The nanobody covered a patch of loops, strand and helix on a Staphylococcus aminopeptidase P family N-terminal domain-containing protein. In this account, structures and binding effects alike were computed rather than measured.

Target: MKNRLQKIRTLLQDKHLDGLTVLSDFNRRYLSGFTGTSGALIITQDKALLITDFRYTDQAQQQATEFEVILQKGDLFSALTEQFKTLNLQNIGFEGHLVAYDSFLKLNQGRHDLRNL

Starting nanobody: EVQLVESGGGLVQPGGSLRLSCAASGRISSNYLVGWFRQAPGQEREFVALIAWSDDYTDYSDSAKGRFTISRDNAKNTVYLQMNSLKPEDTGVYFCAAERLNSGVTRYWGQGTQVTVSS

Numbering runs sequentially along each chain, with no antibody scheme. The binder's framework residues F37 and F47 rested against target loop residues F54 and R55, while CDR1 and CDR2 reached F54 and the loop around K73. CDR3 ran along the target's strand at V69 and L71 and met the helix bearing T57 and Q61. Each mutant was made from, and compared with, the best design so far, called the incumbent.

## Mutant 1: L50G/Y57T

In silico, the affinity of L50G/Y57T declined relative to the starting design. In CDR2, L50 had leaned on target F54, and Y57 had covered K73 and G74, hydrogen-bonding to the G74 backbone. The smaller replacements only grazed F54 and K73, so either or both may have left the interface underfilled.

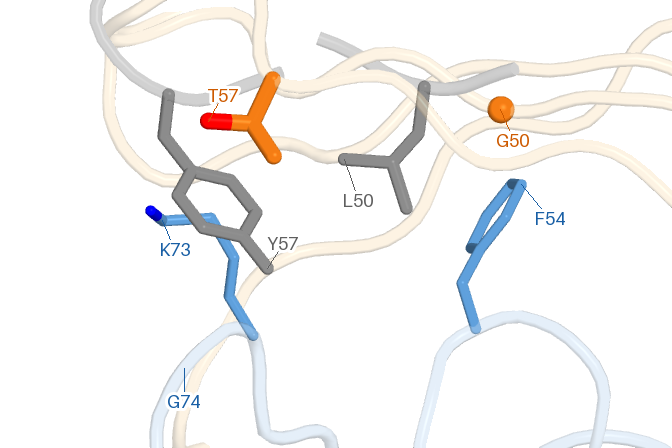
L50G/Y57T near target F54, K73 and G74, with old side chains gray, new ones orange and target residues blue. Each close-up shows one of several predicted models, with close polar atoms joined by dashes; the discussion ignores those that don't recur across predictions.

## Mutant 2: L33S

L33S was predicted to impair binding severely. This CDR1 leucine had spanned target F54, L71 and K73. Serine yielded no reliable model of the complex, perhaps because it was too small and polar for that largely nonpolar spot.

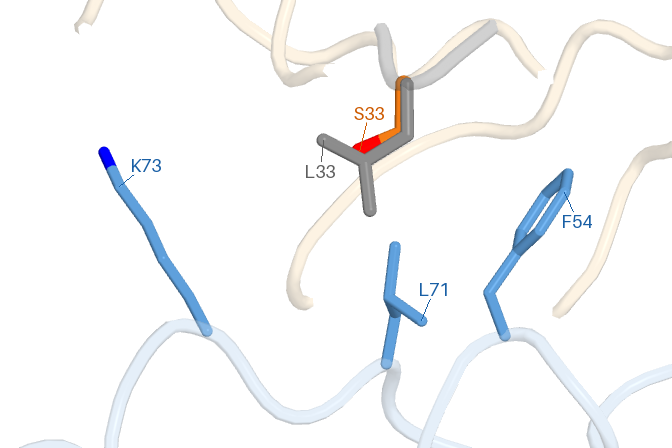
L33S near target F54, L71 and K73.

## Mutant 3: L33Y

According to the prediction, L33Y made the binder about as good at holding the target as before, and it was not adopted. Tyrosine kept the contacts with target F54 and L71 and hydrogen-bonded to the G74 backbone. These may have offset the losses: the binder's D55 gave up its salt bridge to K73, and Y57 its K73 contact and G74 bond.

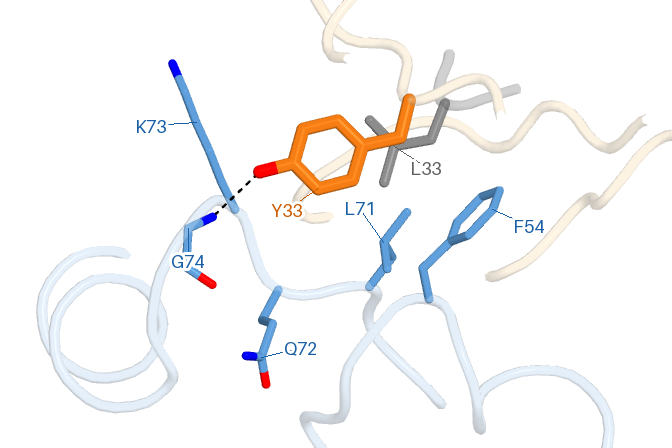
L33Y near target F54, L71, K73 and G74.

## Mutant 4: E99M/R100F

With E99M/R100F, predicted affinity fell steeply. In CDR3, E99 had hydrogen-bonded to target T57 and touched L71, which R100 only brushed. The mutant could not be placed with confidence. Methionine cannot reproduce glutamate's polar bonding, but the substitutions' effects could not be separated.

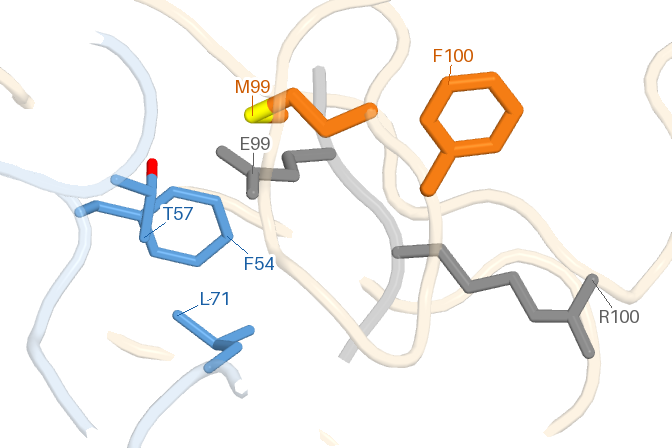
E99M/R100F near target F54, T57 and L71.

## Mutant 5: R100I/N102E

After R100I/N102E, the complex was expected to form far less readily. R100 had been peripheral, whereas N102, also in CDR3, had paired its backbone with that of target L71. No dependable structure emerged. Glutamate has the same backbone groups, so the old contacts offered no clear explanation.

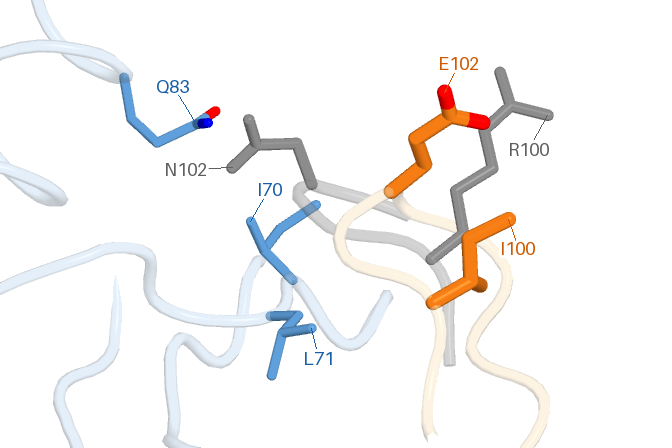
R100I/N102E near target I70, L71 and Q83.

## Mutant 6: R100K

The R100K form was modelled to grip the target about as tightly, and the incumbent stayed. Lysine, like arginine, scarcely reached target L71. A long, positive side chain apparently served equally well in either version.

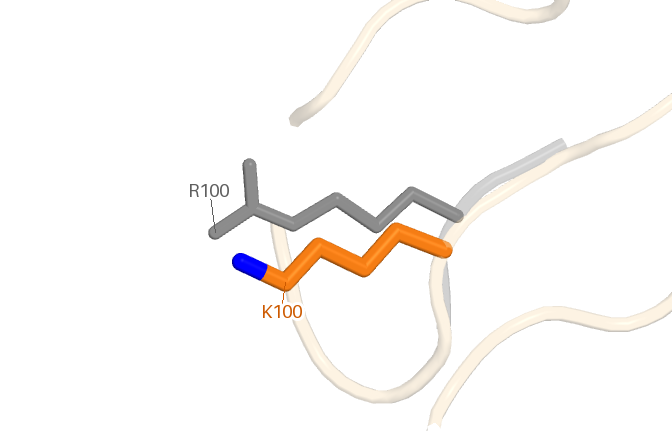
R100K, with no target residue close enough to be drawn.

## Mutant 7: Y57F/G104L

The computed affinity of Y57F/G104L dropped below the incumbent's. Phenylalanine still lay against target K73 but, lacking the hydroxyl, made no bond to G74. In CDR3, L104 met target E68 and I70, and the backbone bond to V69 passed from G104 to the binder's V105. Either the missing hydroxyl or this shift could have been costly.

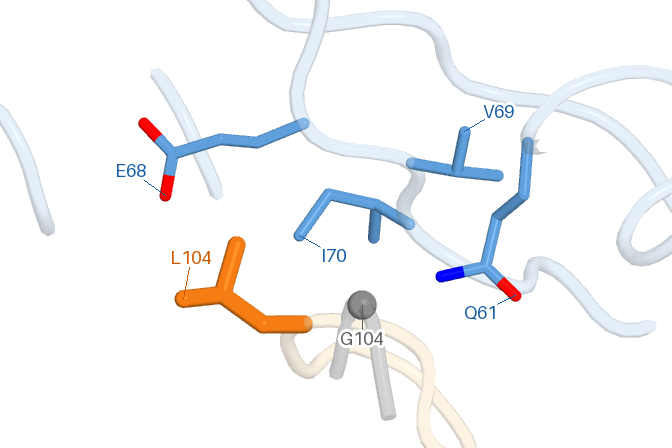
G104L near target E68, V69 and I70.

## Mutant 8: L101E

L101E probably impaired binding, the modelling indicated. This CDR3 leucine had nestled against target L71, Q72 and K73. Glutamate lost Q72 but formed a salt bridge with K73, and the binder's N102 gained a hydrogen bond to target E82. The new polar contacts may not have repaid the cost of putting a charge beside nonpolar L71.

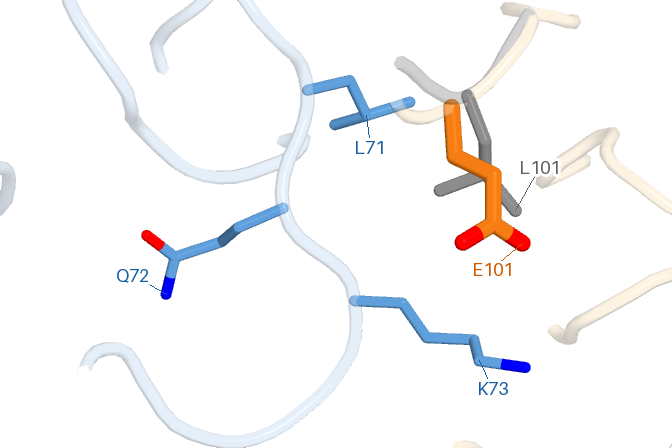
L101E near target L71, Q72 and K73.

## Mutant 9: Y57R/G104M

By the prediction, Y57R/G104M made the binder much worse at holding the target. The original residues had bonded to the backbone of target G74 and V69, respectively, and the mutant gave no trustworthy binding geometry. Arginine may have been repelled by K73, or methionine may have crowded the strand.

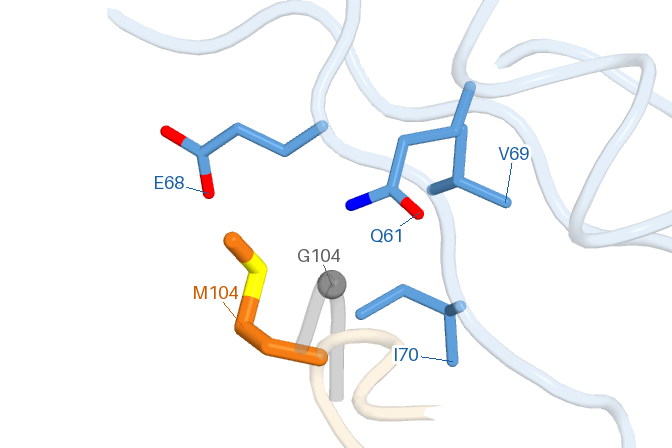
G104M near target E68, V69 and I70.

## Mutant 10: N102I

With N102I, modelled affinity fell. The binder adopted another orientation, in which I102 lay among target I8, L20, N27 and L31 instead of pairing with L71. A branched, hydrophobic side chain may have suited the original site poorly.

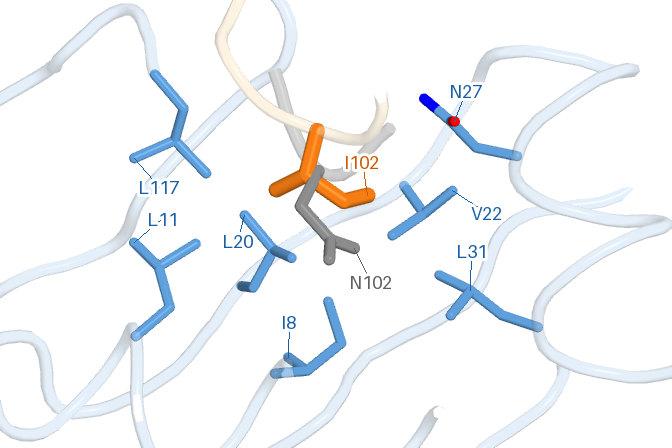
N102I near target I8, L20, N27 and L31, with the old binder laid onto the new pose.

## Mutant 11: D55T

After D55T, the complex was predicted to form much less readily. Neutral threonine could not replace this CDR2 aspartate's salt bridge to target K73 and found no stable partner. The binder's L33 and Y57 also let go of K73, and Y57 lost its G74 bond. Similar losses had been tolerated with L33Y, but here no new bond compensated.

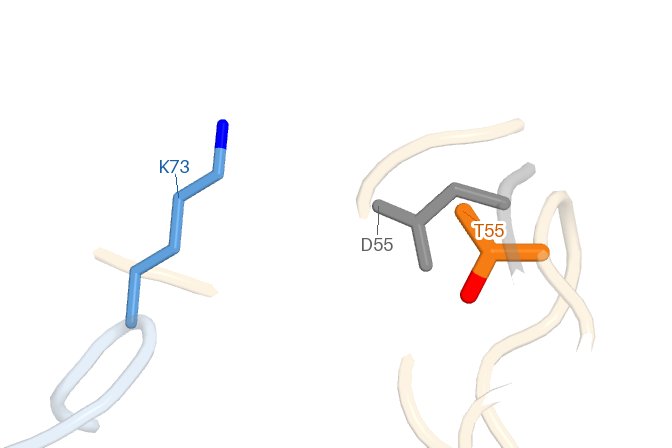
D55T near target K73.

## Mutant 12: Y57H/G104L

The Y57H/G104L form was expected to grip the target far less tightly. L104 again traded glycine's backbone bond for contact with target E68 and I70, while histidine kept none of tyrosine's contacts consistently. The milder decline of Y57F/G104L suggested that a larger, less polar ring suited position 57 better.

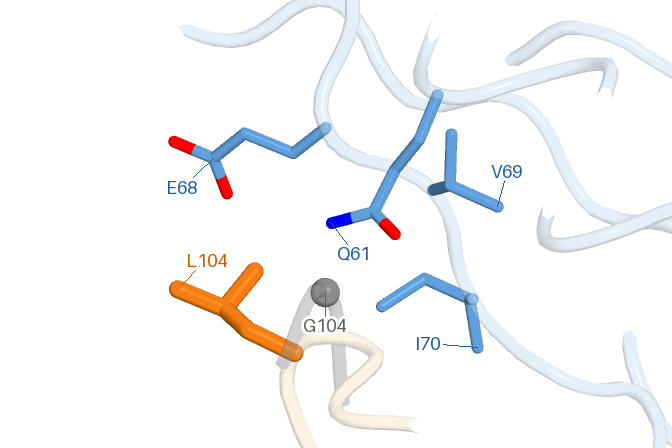
G104L near target E68, V69 and I70.

## Mutant 13: L33R/L101M

In silico, the affinity of L33R/L101M declined sharply. R33 still touched target F54 and L71 and bonded to the K73 backbone, while M101 kept L71 and K73 but lost Q72. The binder's D55 and Y57 disengaged from K73, and F37 from R55. A positive charge beside K73 may have been disruptive, though methionine could have contributed.

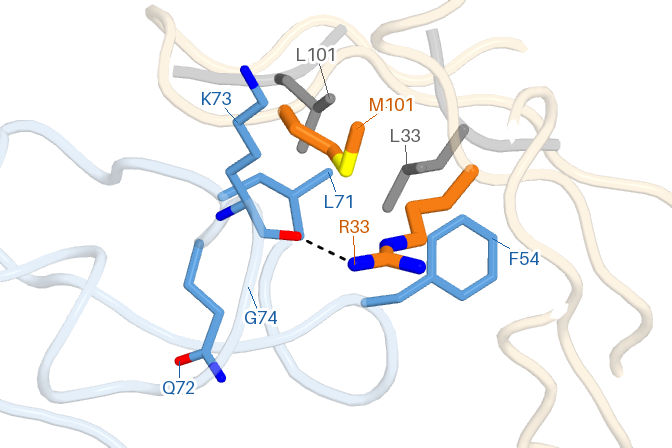
L33R/L101M near target F54, L71, Q72 and K73.

## Mutant 14: N102G

N102G was predicted to improve binding, and this mutant became the incumbent. Glycine preserved the backbone bond to target L71, and the binder gained contacts from A52 to K73 and from E99 to F54. The position seemed to work through its backbone, and removing the side chain may have let CDR3 settle more comfortably.

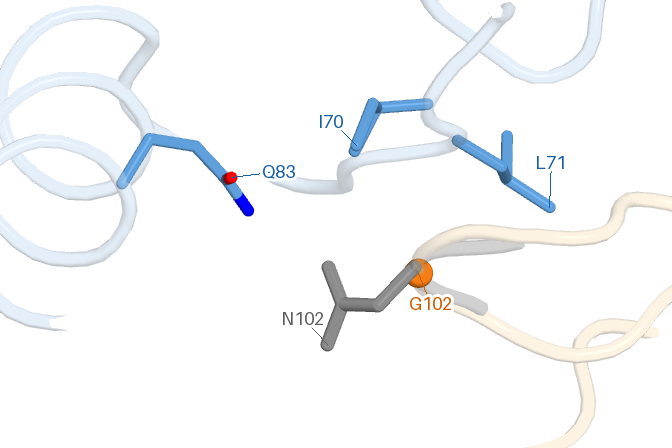
N102G near target I70, L71 and Q83.

## Mutant 15: V34P

According to the prediction, V34P left the binder far worse at holding the target than the N102G incumbent. This CDR1 valine had only skimmed target F54, so its contacts did not explain why no convincing complex emerged. Proline, rigid and lacking a backbone NH, may have distorted the chain beside L33.

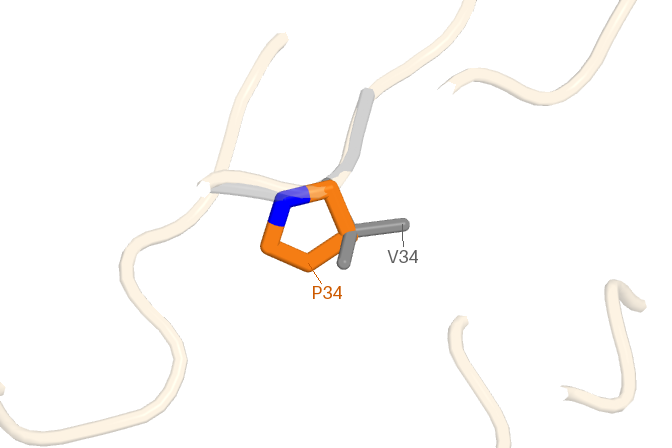
V34P laid onto the earlier design's pose, with no target residue close enough to be drawn.

## Mutant 16: G102L/V105D

With G102L/V105D, computed affinity plunged. In CDR3, G102 had paired with target L71, and V105 had lain against Q61, V69 and L71. The binder moved, bringing L102 to target I8, L20, N27 and E95 and leaving D105 just within reach of H97. The move echoed N102I, although a charge at valine's mostly nonpolar site may also have mattered.

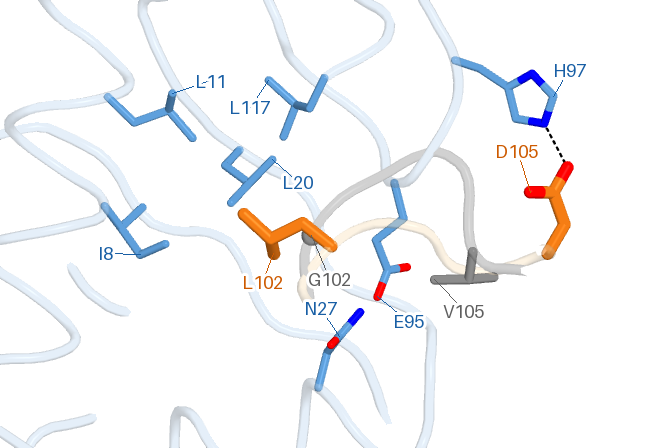
G102L/V105D near target I8, L20, N27 and H97, with the old binder laid onto the new pose.

## Mutant 17: R107D

After R107D, the complex was expected to form far less readily. This CDR3 arginine had rested on target F54 and hydrogen-bonded to its backbone and to T57. Aspartate held no lasting contact, and the binder reoriented. It was probably too short, could not donate those bonds, and risked repulsion from target D58.

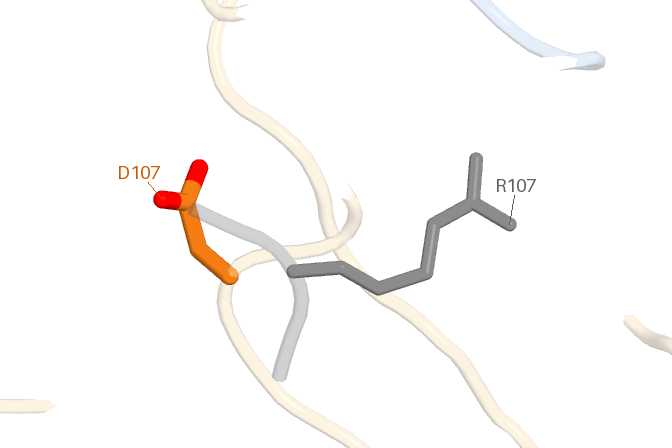
R107D with the old binder laid onto the new pose and no target residue close enough to be drawn.

## Mutant 18: A52S/R107K

The A52S/R107K form was predicted to grip the target more tightly and replaced the incumbent. In CDR2, serine turned alanine's simple contact with target K73 into a hydrogen bond. K107 kept the bonds to T57 and the F54 backbone but now leaned on acidic D58, perhaps easing that residue's new proximity to the binder's like-charged E99. Neither substitution was tested alone.

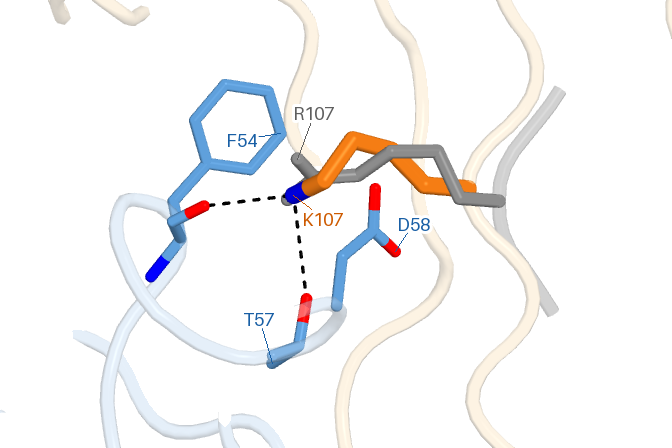
R107K near target F54, T57 and D58.

## What the target wants

The best design carried A52S/N102G/R107K. It was predicted to bind far better than the starting nanobody, with a confidently modelled interface.

Final nanobody: EVQLVESGGGLVQPGGSLRLSCAASGRISSNYLVGWFRQAPGQEREFVALISWSDDYTDYSDSAKGRFTISRDNAKNTVYLQMNSLKPEDTGVYFCAAERLGSGVTKYWGQGTQVTVSS

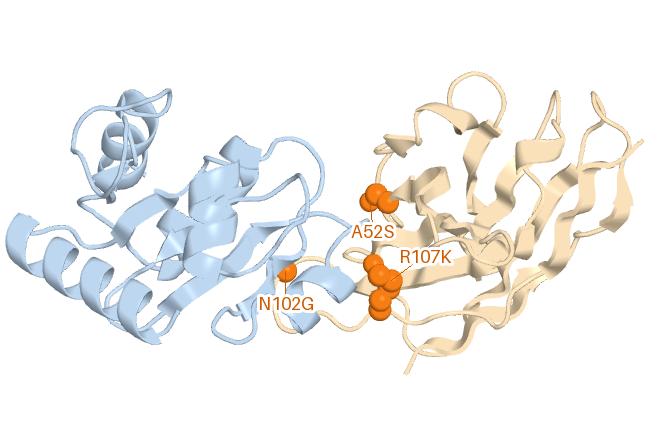
The final complex, with the target pale blue, the binder pale orange and side chains that differ from the start as orange spheres.

The predictions favored nonpolar cover for target F54 and L71, supplied by the binder's L33, F37, F47, L50, L101 and V105. Position 33 accepted leucine or tyrosine, but serine fared badly. Around target K73 and G74, they favored aspartate at 55 and tyrosine at 57, with serine at 52 adding a hydrogen bond.

Along the target's strand, they favored backbone pairing, with glycine at 102. Every mutant that replaced G104 did worse, though each also changed Y57. Near target F54, T57 and D58, they favored a long, positive hydrogen-bond donor at 107, with E99 also bonding to T57. Peripheral position 100 took arginine or lysine.

The predictions argued against proline at 34, bulky hydrophobic residues at 102, acidic residues at 101 or 107, and removing the charge at 55.